Biochemist: The target is the flagellar protein FliS from Sporosarcina, and the site is a largely helical surface where greasy side chains lie among polar ones. How does a binder cover the first kind without leaving the second short of hydrogen-bond partners? The starting point is a 75-residue minibinder.

Target sequence: MYIKRAIEVYQTTASTTTPTIDSIIQLLNEMSSLLSETQATTERVANPDVTEPLKKLQYVLFELMGVVDQRSEEGKRLVLQYVVINQSLLTVQLHKYYELLPEIREQLDQLAEAWSEARQNQRRERFTTNSL

Starting binder: GIDELMEALDNAEDGDVPGLVEAVKDEIKRYVDDPAFVDLFEDQMEALKDNPKLRVIVMKQYLVELERYKAENAQ

Predicted starting complex, target first:
């Protein structure tokens, strides 16, 4: 995924604290960690209460989706990835399909990796282009 | 039904969205007896009140899951 334009889309809505690449990566890693803890609970407890941790993830996804400009192809693809993750979270919430949790974690980890690559590309670009 | 709501969401203008939120909520209540799930829907619609485009996306997601739930619980 080419994320550079999606980062620019996020920054155009800077009426409050605009998410940086570092904060997005940290958020995605924290979401993945929360799902790991949630998965462990579902494996340990016969009637696990997963409502609040999954709800927290969904609210973070709504914030991330809400600031993406969907007019670009990169933005559309990014929103679709968030939508797929949110759909899987609803499946777990309603149907108790806990086997989806590892798949959701993998999607979050892949997104965090893509943002990390975008961060490295941005640093290289600063060296070679300018500091505007 | 669910199919009619999905079509209405496909064709919705921003001004149609508040009425559709109520219609989707009523449809959820018809099949799901868990008030915590209805509360989840209401909380998410409130969180998205300033973004009718996302409200439509999320409502469609709920209808997809509701159709699956209905099929699984039509014993």
């Amino acid at each position: 995924m080419y994320i550079k334009r999606a980062i620019e889309v996020y920054q155009t809505t800077a009426s409050t604290t605009t998410p940086t690449i570092d904060s997005i990566i940290q958020l995605l890693n924290e979401m993945s960690s929360l799902l790991s803890e949630t998965q462990a609970t579902t494996e340990r407890v016969a009637n696990p209460d997963v409502t609040e941790p999954l709800k927290k993830l969904q609210y973070v996804l709504f914030e991330l989706m809400g600031v993406v400009d969907q007019r670009s192809e990169e933005g559309k693809r990014l929103v679709l990835q968030y939508v797929v993750i949110n759909q899987s979270l609803l499946t777990v919430q309603l149907h108790k399909y806990y086997e989806l949790l590892p798949e959701i974690r993998e999607q979050l980890d892949q997104l965090a990796e893509a943002w990390s690559e975008a961060r490295q590309n941005q640093r290289r670009e600063r060296f070679t282009t300018n500091s505007l | 039904g669910i199919d009619e709501l999905m079509e209405a969401l496909d064709n919705a203008e921003d001004g149609d969205v508040p009425g559709l939120v109520e219609a989707v909520k009523d449809e959820i209540k018809r099949y799901v007896d868990d008030p915590a799930f209805v509360d989840l829907f209401e909380d998410q619609m409130e969180a998205l009140k300033d973004n009718p485009k996302l409200r439509v996306i999320v409502m469609k997601q709920y209808l997809v899951e509701l159709e699956r739930y209905k099929a699984e619980n039509a014993q």

Structural biologist: It approaches mainly with its third and fourth helices. Helix 3 lies along target K55, Q58, Y59 and F62 and reaches L94, while helix 4 runs past target M65 and the stretch from V83 to Y97. All the structures and outcomes here are computed, and no binding has been measured.

Biochemist: What does E65K do, in binder helix 4?

Structural biologist: Predicted affinity falls sharply. The glutamate hydrogen-bonds to target Q87, T91 and H95 and rests against L90. With lysine, the binder has no reliable predicted placement, so its contacts cannot be read. Swapping an acceptor for a positively charged donor plausibly upsets that network. The starting design remains the running best.

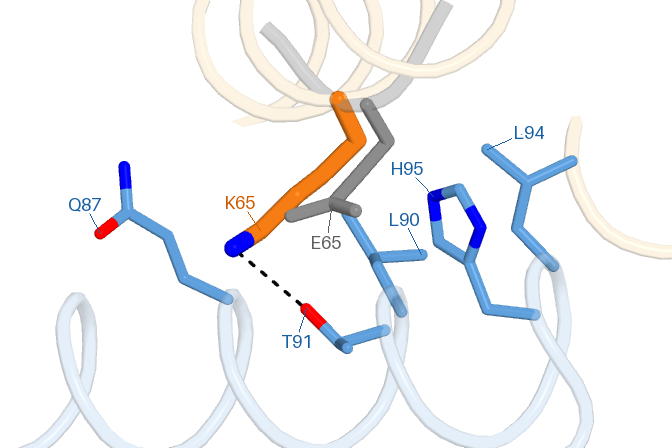
E65K is shown near target Q87, L90, T91, L94 and H95, with the old side chain gray, the new one orange and target residues blue. Here and below, any dashes link polar atoms that lie close in one sampled model; only those that persist from model to model count as bonds in the text.

Biochemist: And Y62F, in the same helix?

Structural biologist: That is a predicted gain, and it becomes the running best. Tyrosine touches target L90, whereas phenylalanine touches both L90 and L94. Binder L40 and E65 also reach L94, although V32 lets go of it and Q61 loses a hydrogen bond to target Q87. A ring without a hydroxyl probably suits this leucine patch better.

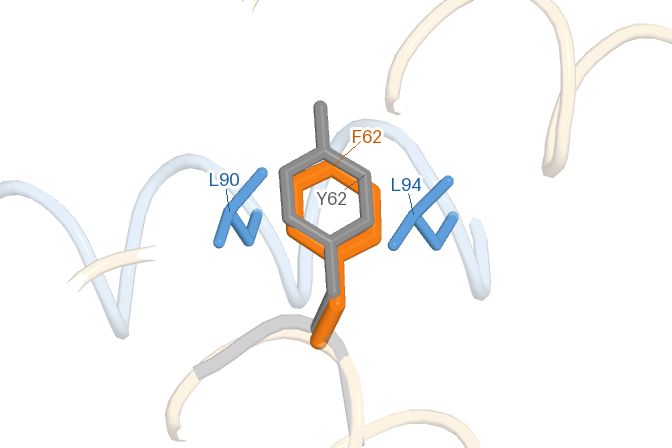
Y62F is shown with target L90 and L94.

Biochemist: With that in place, how does E65R fare?

Structural biologist: It ranks far worse. Arginine lies against target L90 and L94 but makes none of the glutamate's hydrogen bonds to Q87, T91 and H95. Hydrophobic contact alone seems a poor substitute, so E65 stays.

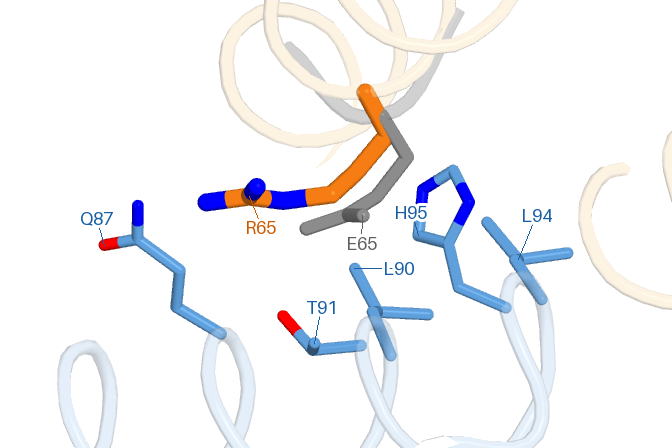
E65R is shown with target Q87, L90, T91, L94 and H95.

Biochemist: What about I2T, in helix 1?

Structural biologist: Predicted affinity is essentially unchanged. Neither isoleucine nor threonine makes lasting contact with the target from there, and the replacement is not kept.

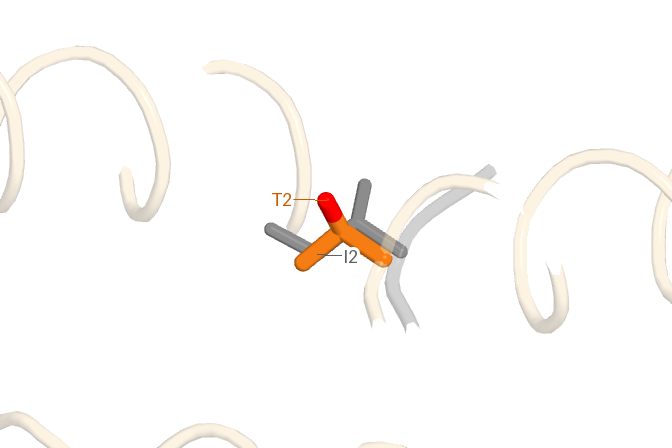
I2T is shown with no target residue close enough to draw.

Biochemist: E72Y puts a ring near the end of helix 4. What happens?

Structural biologist: The design ranks about the same and is set aside. In the running best, the glutamate only grazes target H95, and tyrosine finds no steady partner. Binder E65 and R68 lose some contact with H95, at no evident cost.

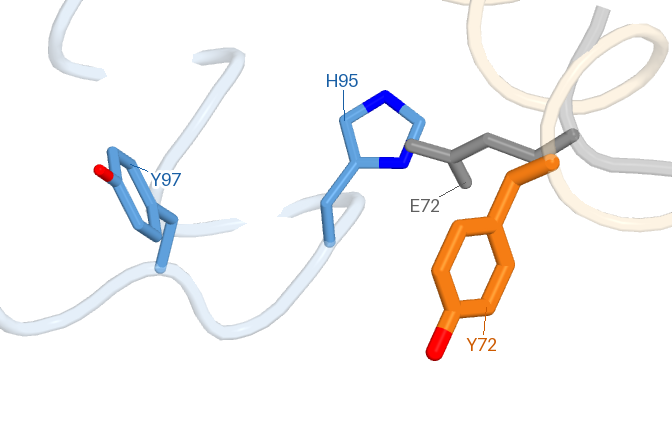
E72Y is shown with target H95 and Y97.

Biochemist: How about F37M, in helix 3?

Structural biologist: The modelled interface deteriorates, so phenylalanine stays. Both residues touch target L94, while target L90 exchanges contact with binder Q61 for contact with L40. Those contacts do little to explain the loss, though a flexible chain may cover the leucine less well than a flat ring.

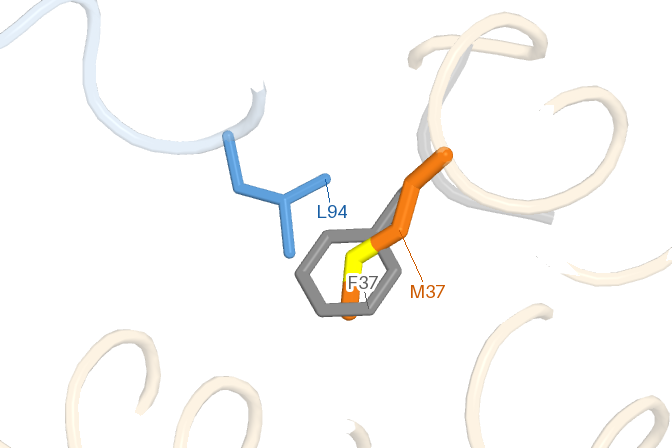
F37M is shown with target L94.

Biochemist: And Y69W, in helix 4?

Structural biologist: There is no clear predicted change. Tryptophan settles against target H95, which tyrosine only brushes, but the added contact brings no advantage and the running best stands.

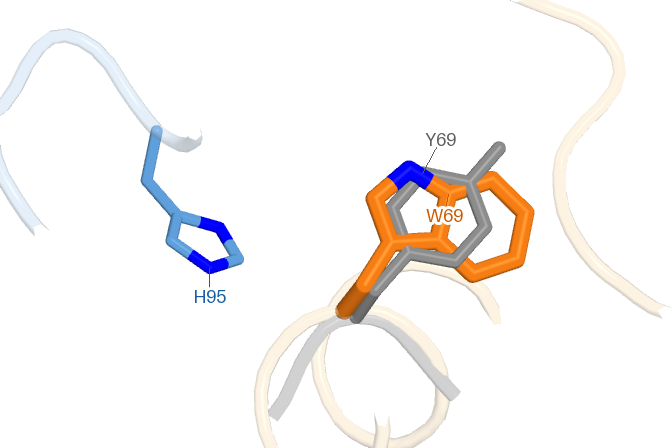
Y69W is shown with target H95.

Biochemist: What comes of L54S, earlier in that helix?

Structural biologist: A large predicted loss. Leucine sits against target M65, and serine has no stable contact with the target. The likely reason is that so short a side chain leaves the methionine uncovered. Leucine is retained.

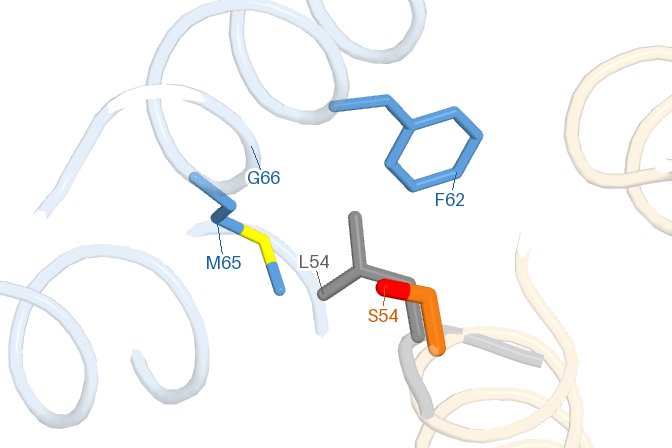
L54S is shown with target F62, M65 and G66.

Biochemist: What does F37W do?

Structural biologist: Predicted affinity rises, making this the running best. Tryptophan preserves the contact with target L94, extends to H95 and hydrogen-bonds to the L94 backbone. Its indole offers a broader face and an NH donor, which phenylalanine and methionine both lack, and either feature could contribute.

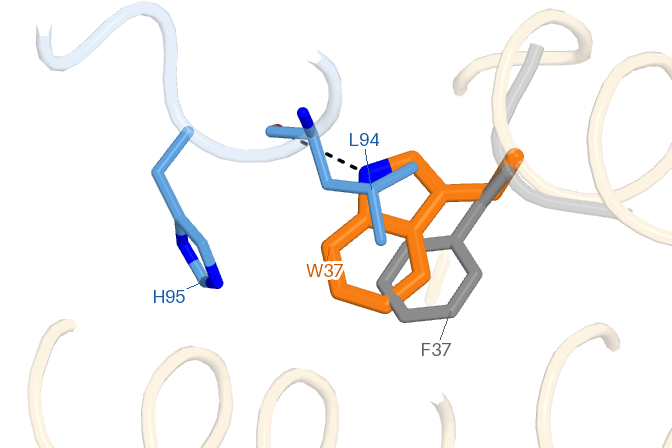
F37W is shown with target L94 and H95.

Biochemist: On that background, how does E65Y rank?

Structural biologist: Far worse, and it is dropped. Tyrosine spreads over target Q87, L90, T91, L94 and H95, hydrogen-bonding to T91 and the Q87 backbone. However, the bonds to H95 and the Q87 side chain disappear, as does binder W37's bond to target L94. The bulky ring may disturb its neighbours while only partly replacing the carboxylate.

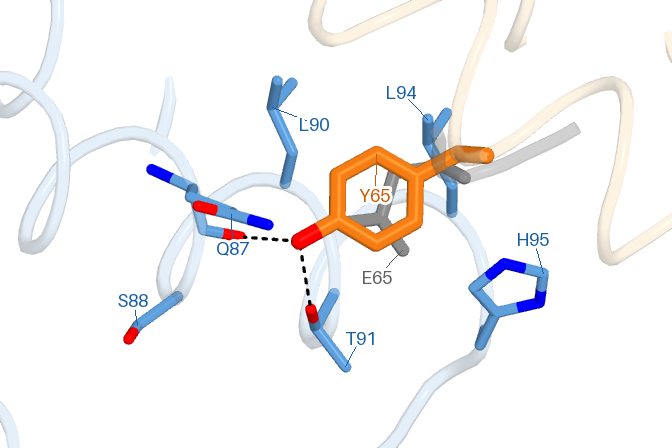
E65Y is shown with target Q87, S88, L90, T91, L94 and H95.

Biochemist: And Q61R, one helical turn away?

Structural biologist: Predicted affinity decreases. Glutamine hydrogen-bonds to target N86 and the V83 backbone. Arginine loses those bonds and the L90 contact, though it bonds to Q87, and binder Q44 loses its bond to target Q58. An amide both donates and accepts, which may fit here better than a long, charged donor. Q61 stays.

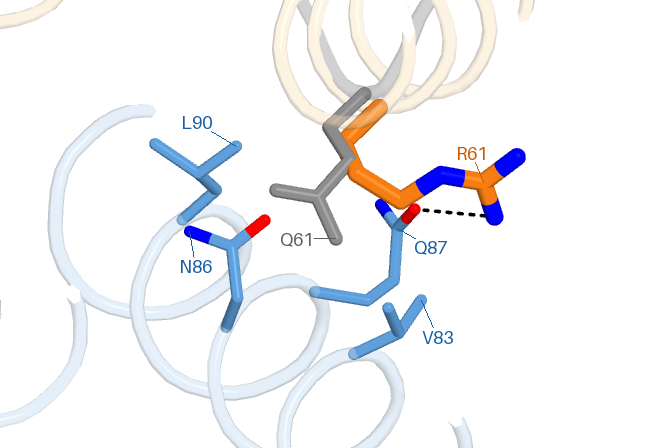
Q61R is shown with target V83, N86, Q87 and L90.

Biochemist: What about E65T?

Structural biologist: The design ranks worse and is not kept. Threonine holds a hydrogen bond to target Q87, and the binder backbone still bonds to H95, but the side-chain bonds to T91 and H95 go. Binder W37 also loses its bond to target L94. Threonine is probably too short to span the group.

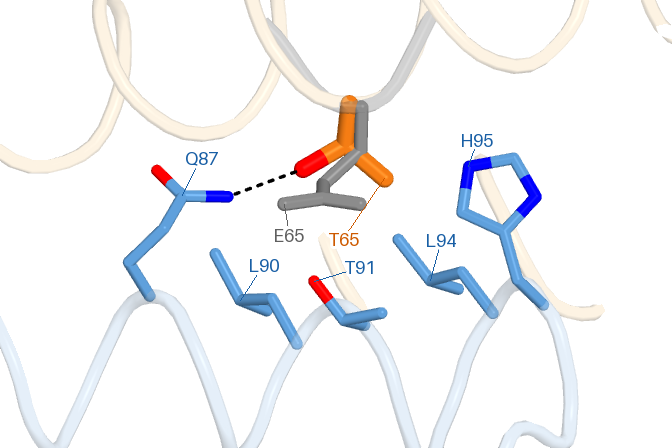
E65T is shown with target Q87, L90, T91, L94 and H95.

Biochemist: And E65N?

Structural biologist: That is a predicted loss, so glutamate remains. Asparagine hydrogen-bonds to target H95 but misses Q87 and T91. Across these replacements, I infer that glutamate's reach and accepting carboxylate matter together. The small neutral residues cost less than the large or positive ones.

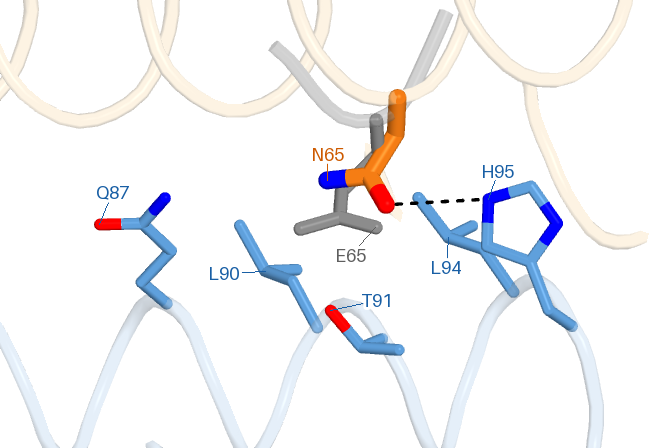
E65N is shown with target Q87, L90, T91, L94 and H95.

Biochemist: What does Q44N do, in helix 3?

Structural biologist: The modelled interface improves, and this becomes the running best. Asparagine, like glutamine, hydrogen-bonds to target Q58 and touches target F62. The new contact is between binder A47 and that same ring. A shorter amide may let the helix sit closer, though the contacts do not establish this.

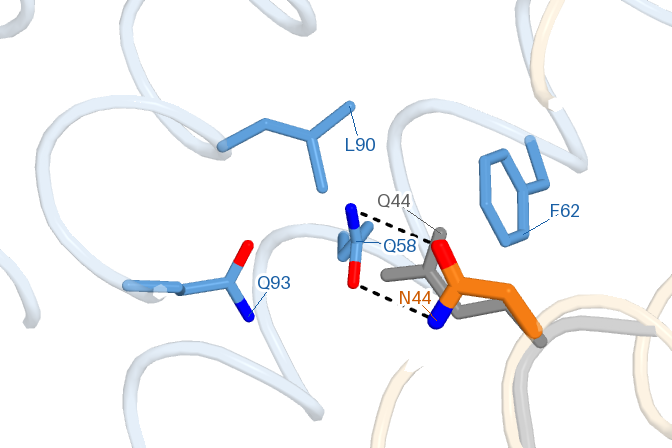
Q44N is shown with target Q58, F62, L90 and Q93.

Biochemist: How does A47W compare with that?

Structural biologist: It ranks about level. Alanine meets target Y59 and F62, and tryptophan adds I7 and E63. There is evidently room for bulk, but no predicted reward for it, so alanine stays.

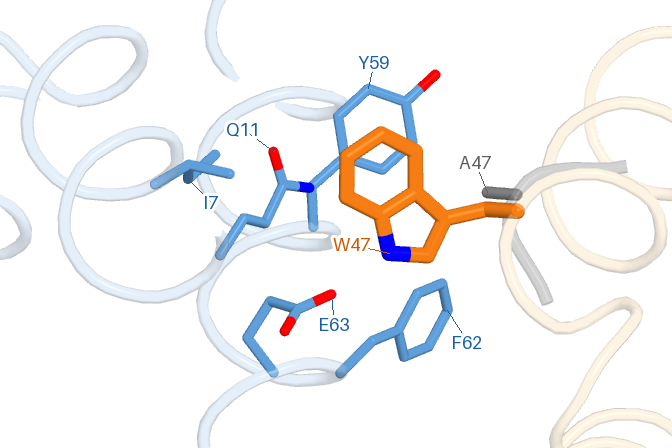
A47W is shown with target I7, Q11, Y59, F62 and E63.

Biochemist: And R68H, in helix 4?

Structural biologist: Predicted affinity holds steady. Arginine hydrogen-bonds to target T91 and leans on H95, whereas histidine only skims H95. Those arginine contacts appear dispensable, but the running best is unchanged.

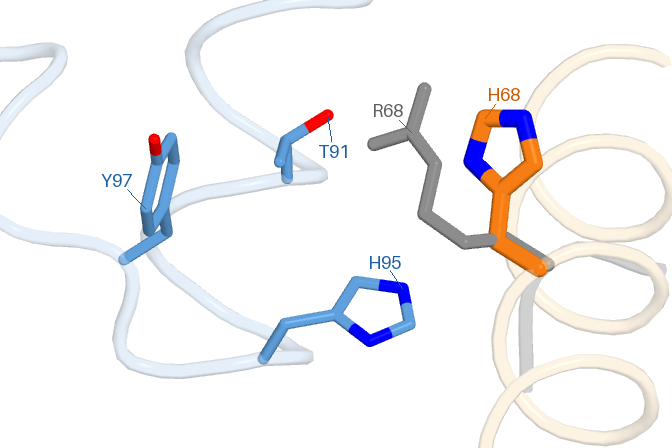
R68H is shown with target T91, H95 and Y97.

Biochemist: What happens with Q61K?

Structural biologist: Predicted affinity falls, and glutamine is retained. Lysine bonds to target T91 but gives up the hydrogen bonds to V83, N86 and Q87. Binder N44 picks up target N86, while binder L40, A47 and L54 lose touch with target K55, Y59 and M65, respectively. As with arginine, a long cation seems unable to stand in for the amide.

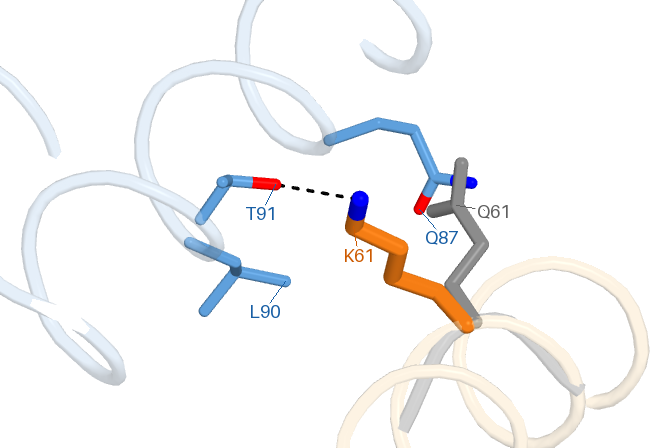
Q61K is shown with target Q87, L90 and T91, with the old binder laid onto the new pose.

Biochemist: How about A47V?

Structural biologist: There is neither a predicted gain nor a loss, and it is not adopted. Valine keeps target Y59 and loses target F62, while binder D43 gains contact with Y59. This cautions against crediting the benefit of Q44N solely to alanine touching that phenylalanine.

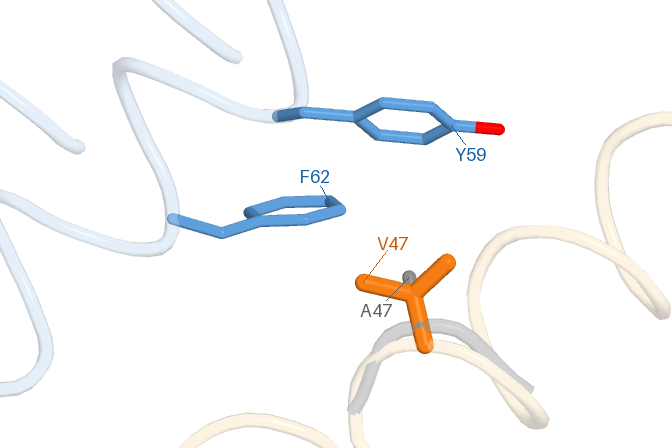
A47V is shown with target Y59 and F62.

Biochemist: And L54H?

Structural biologist: It ranks much the same, and leucine stays. Histidine maintains the contact with target M65. Set beside serine, this suggests that the position needs enough bulk to reach the methionine and can tolerate some polarity.

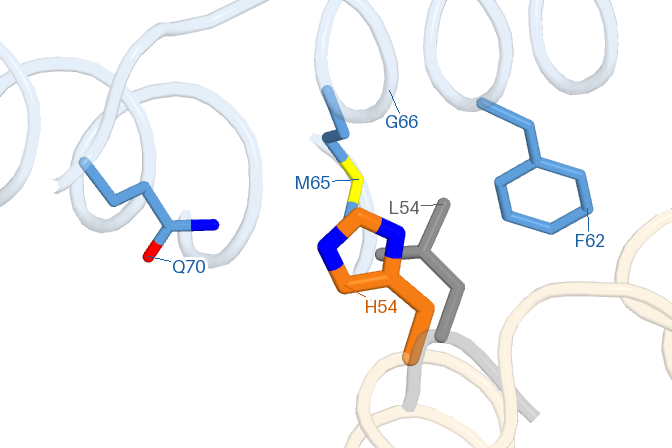
L54H is shown with target F62, M65, G66 and Q70.

Biochemist: Which design is best overall?

Structural biologist: The one carrying Y62F, F37W and Q44N. It ranks far better than the start, and its interface is predicted with confidence.

Final binder: GIDELMEALDNAEDGDVPGLVEAVKDEIKRYVDDPAWVDLFEDNMEALKDNPKLRVIVMKQFLVELERYKAENAQ

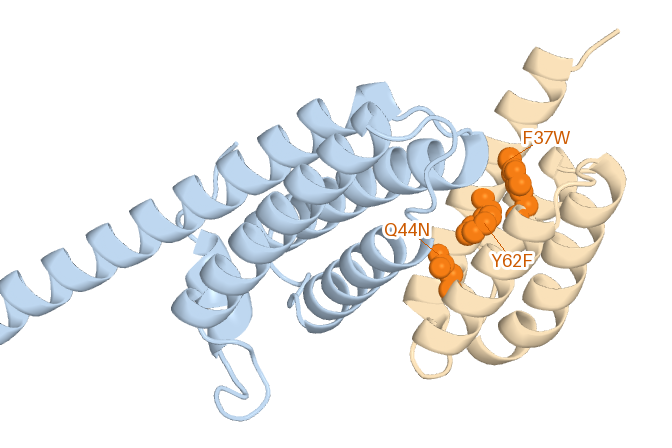
The whole final complex is shown with the target pale blue, the binder pale orange and the side chains that differ from the start as orange spheres.

Biochemist: So what does this target want from a binder?

Structural biologist: The predictions favor a polar network surrounded by well-fitted hydrophobic contacts. Binder E65 ties together target Q87, T91 and H95, while the amide of binder Q61 engages V83, N86 and Q87. Beside them, target L90 and L94 are best served by phenylalanine at binder position 62, with tryptophan at 37 covering L94 and bonding to its backbone. The shorter amide at binder 44 is favored against target Q58 and F62, and position 54 needs something of leucine's or histidine's size against target M65.

The predictions argue against positive charges at binder 61 or 65, shorter residues or tyrosine at 65, methionine at 37 and serine at 54. The replacements tried at 2, 47, 68, 69 and 72 make little difference, even where they add contacts. Preserving the central hydrogen bonds and refining the fit around them is expected to help more than simply touching more of the target.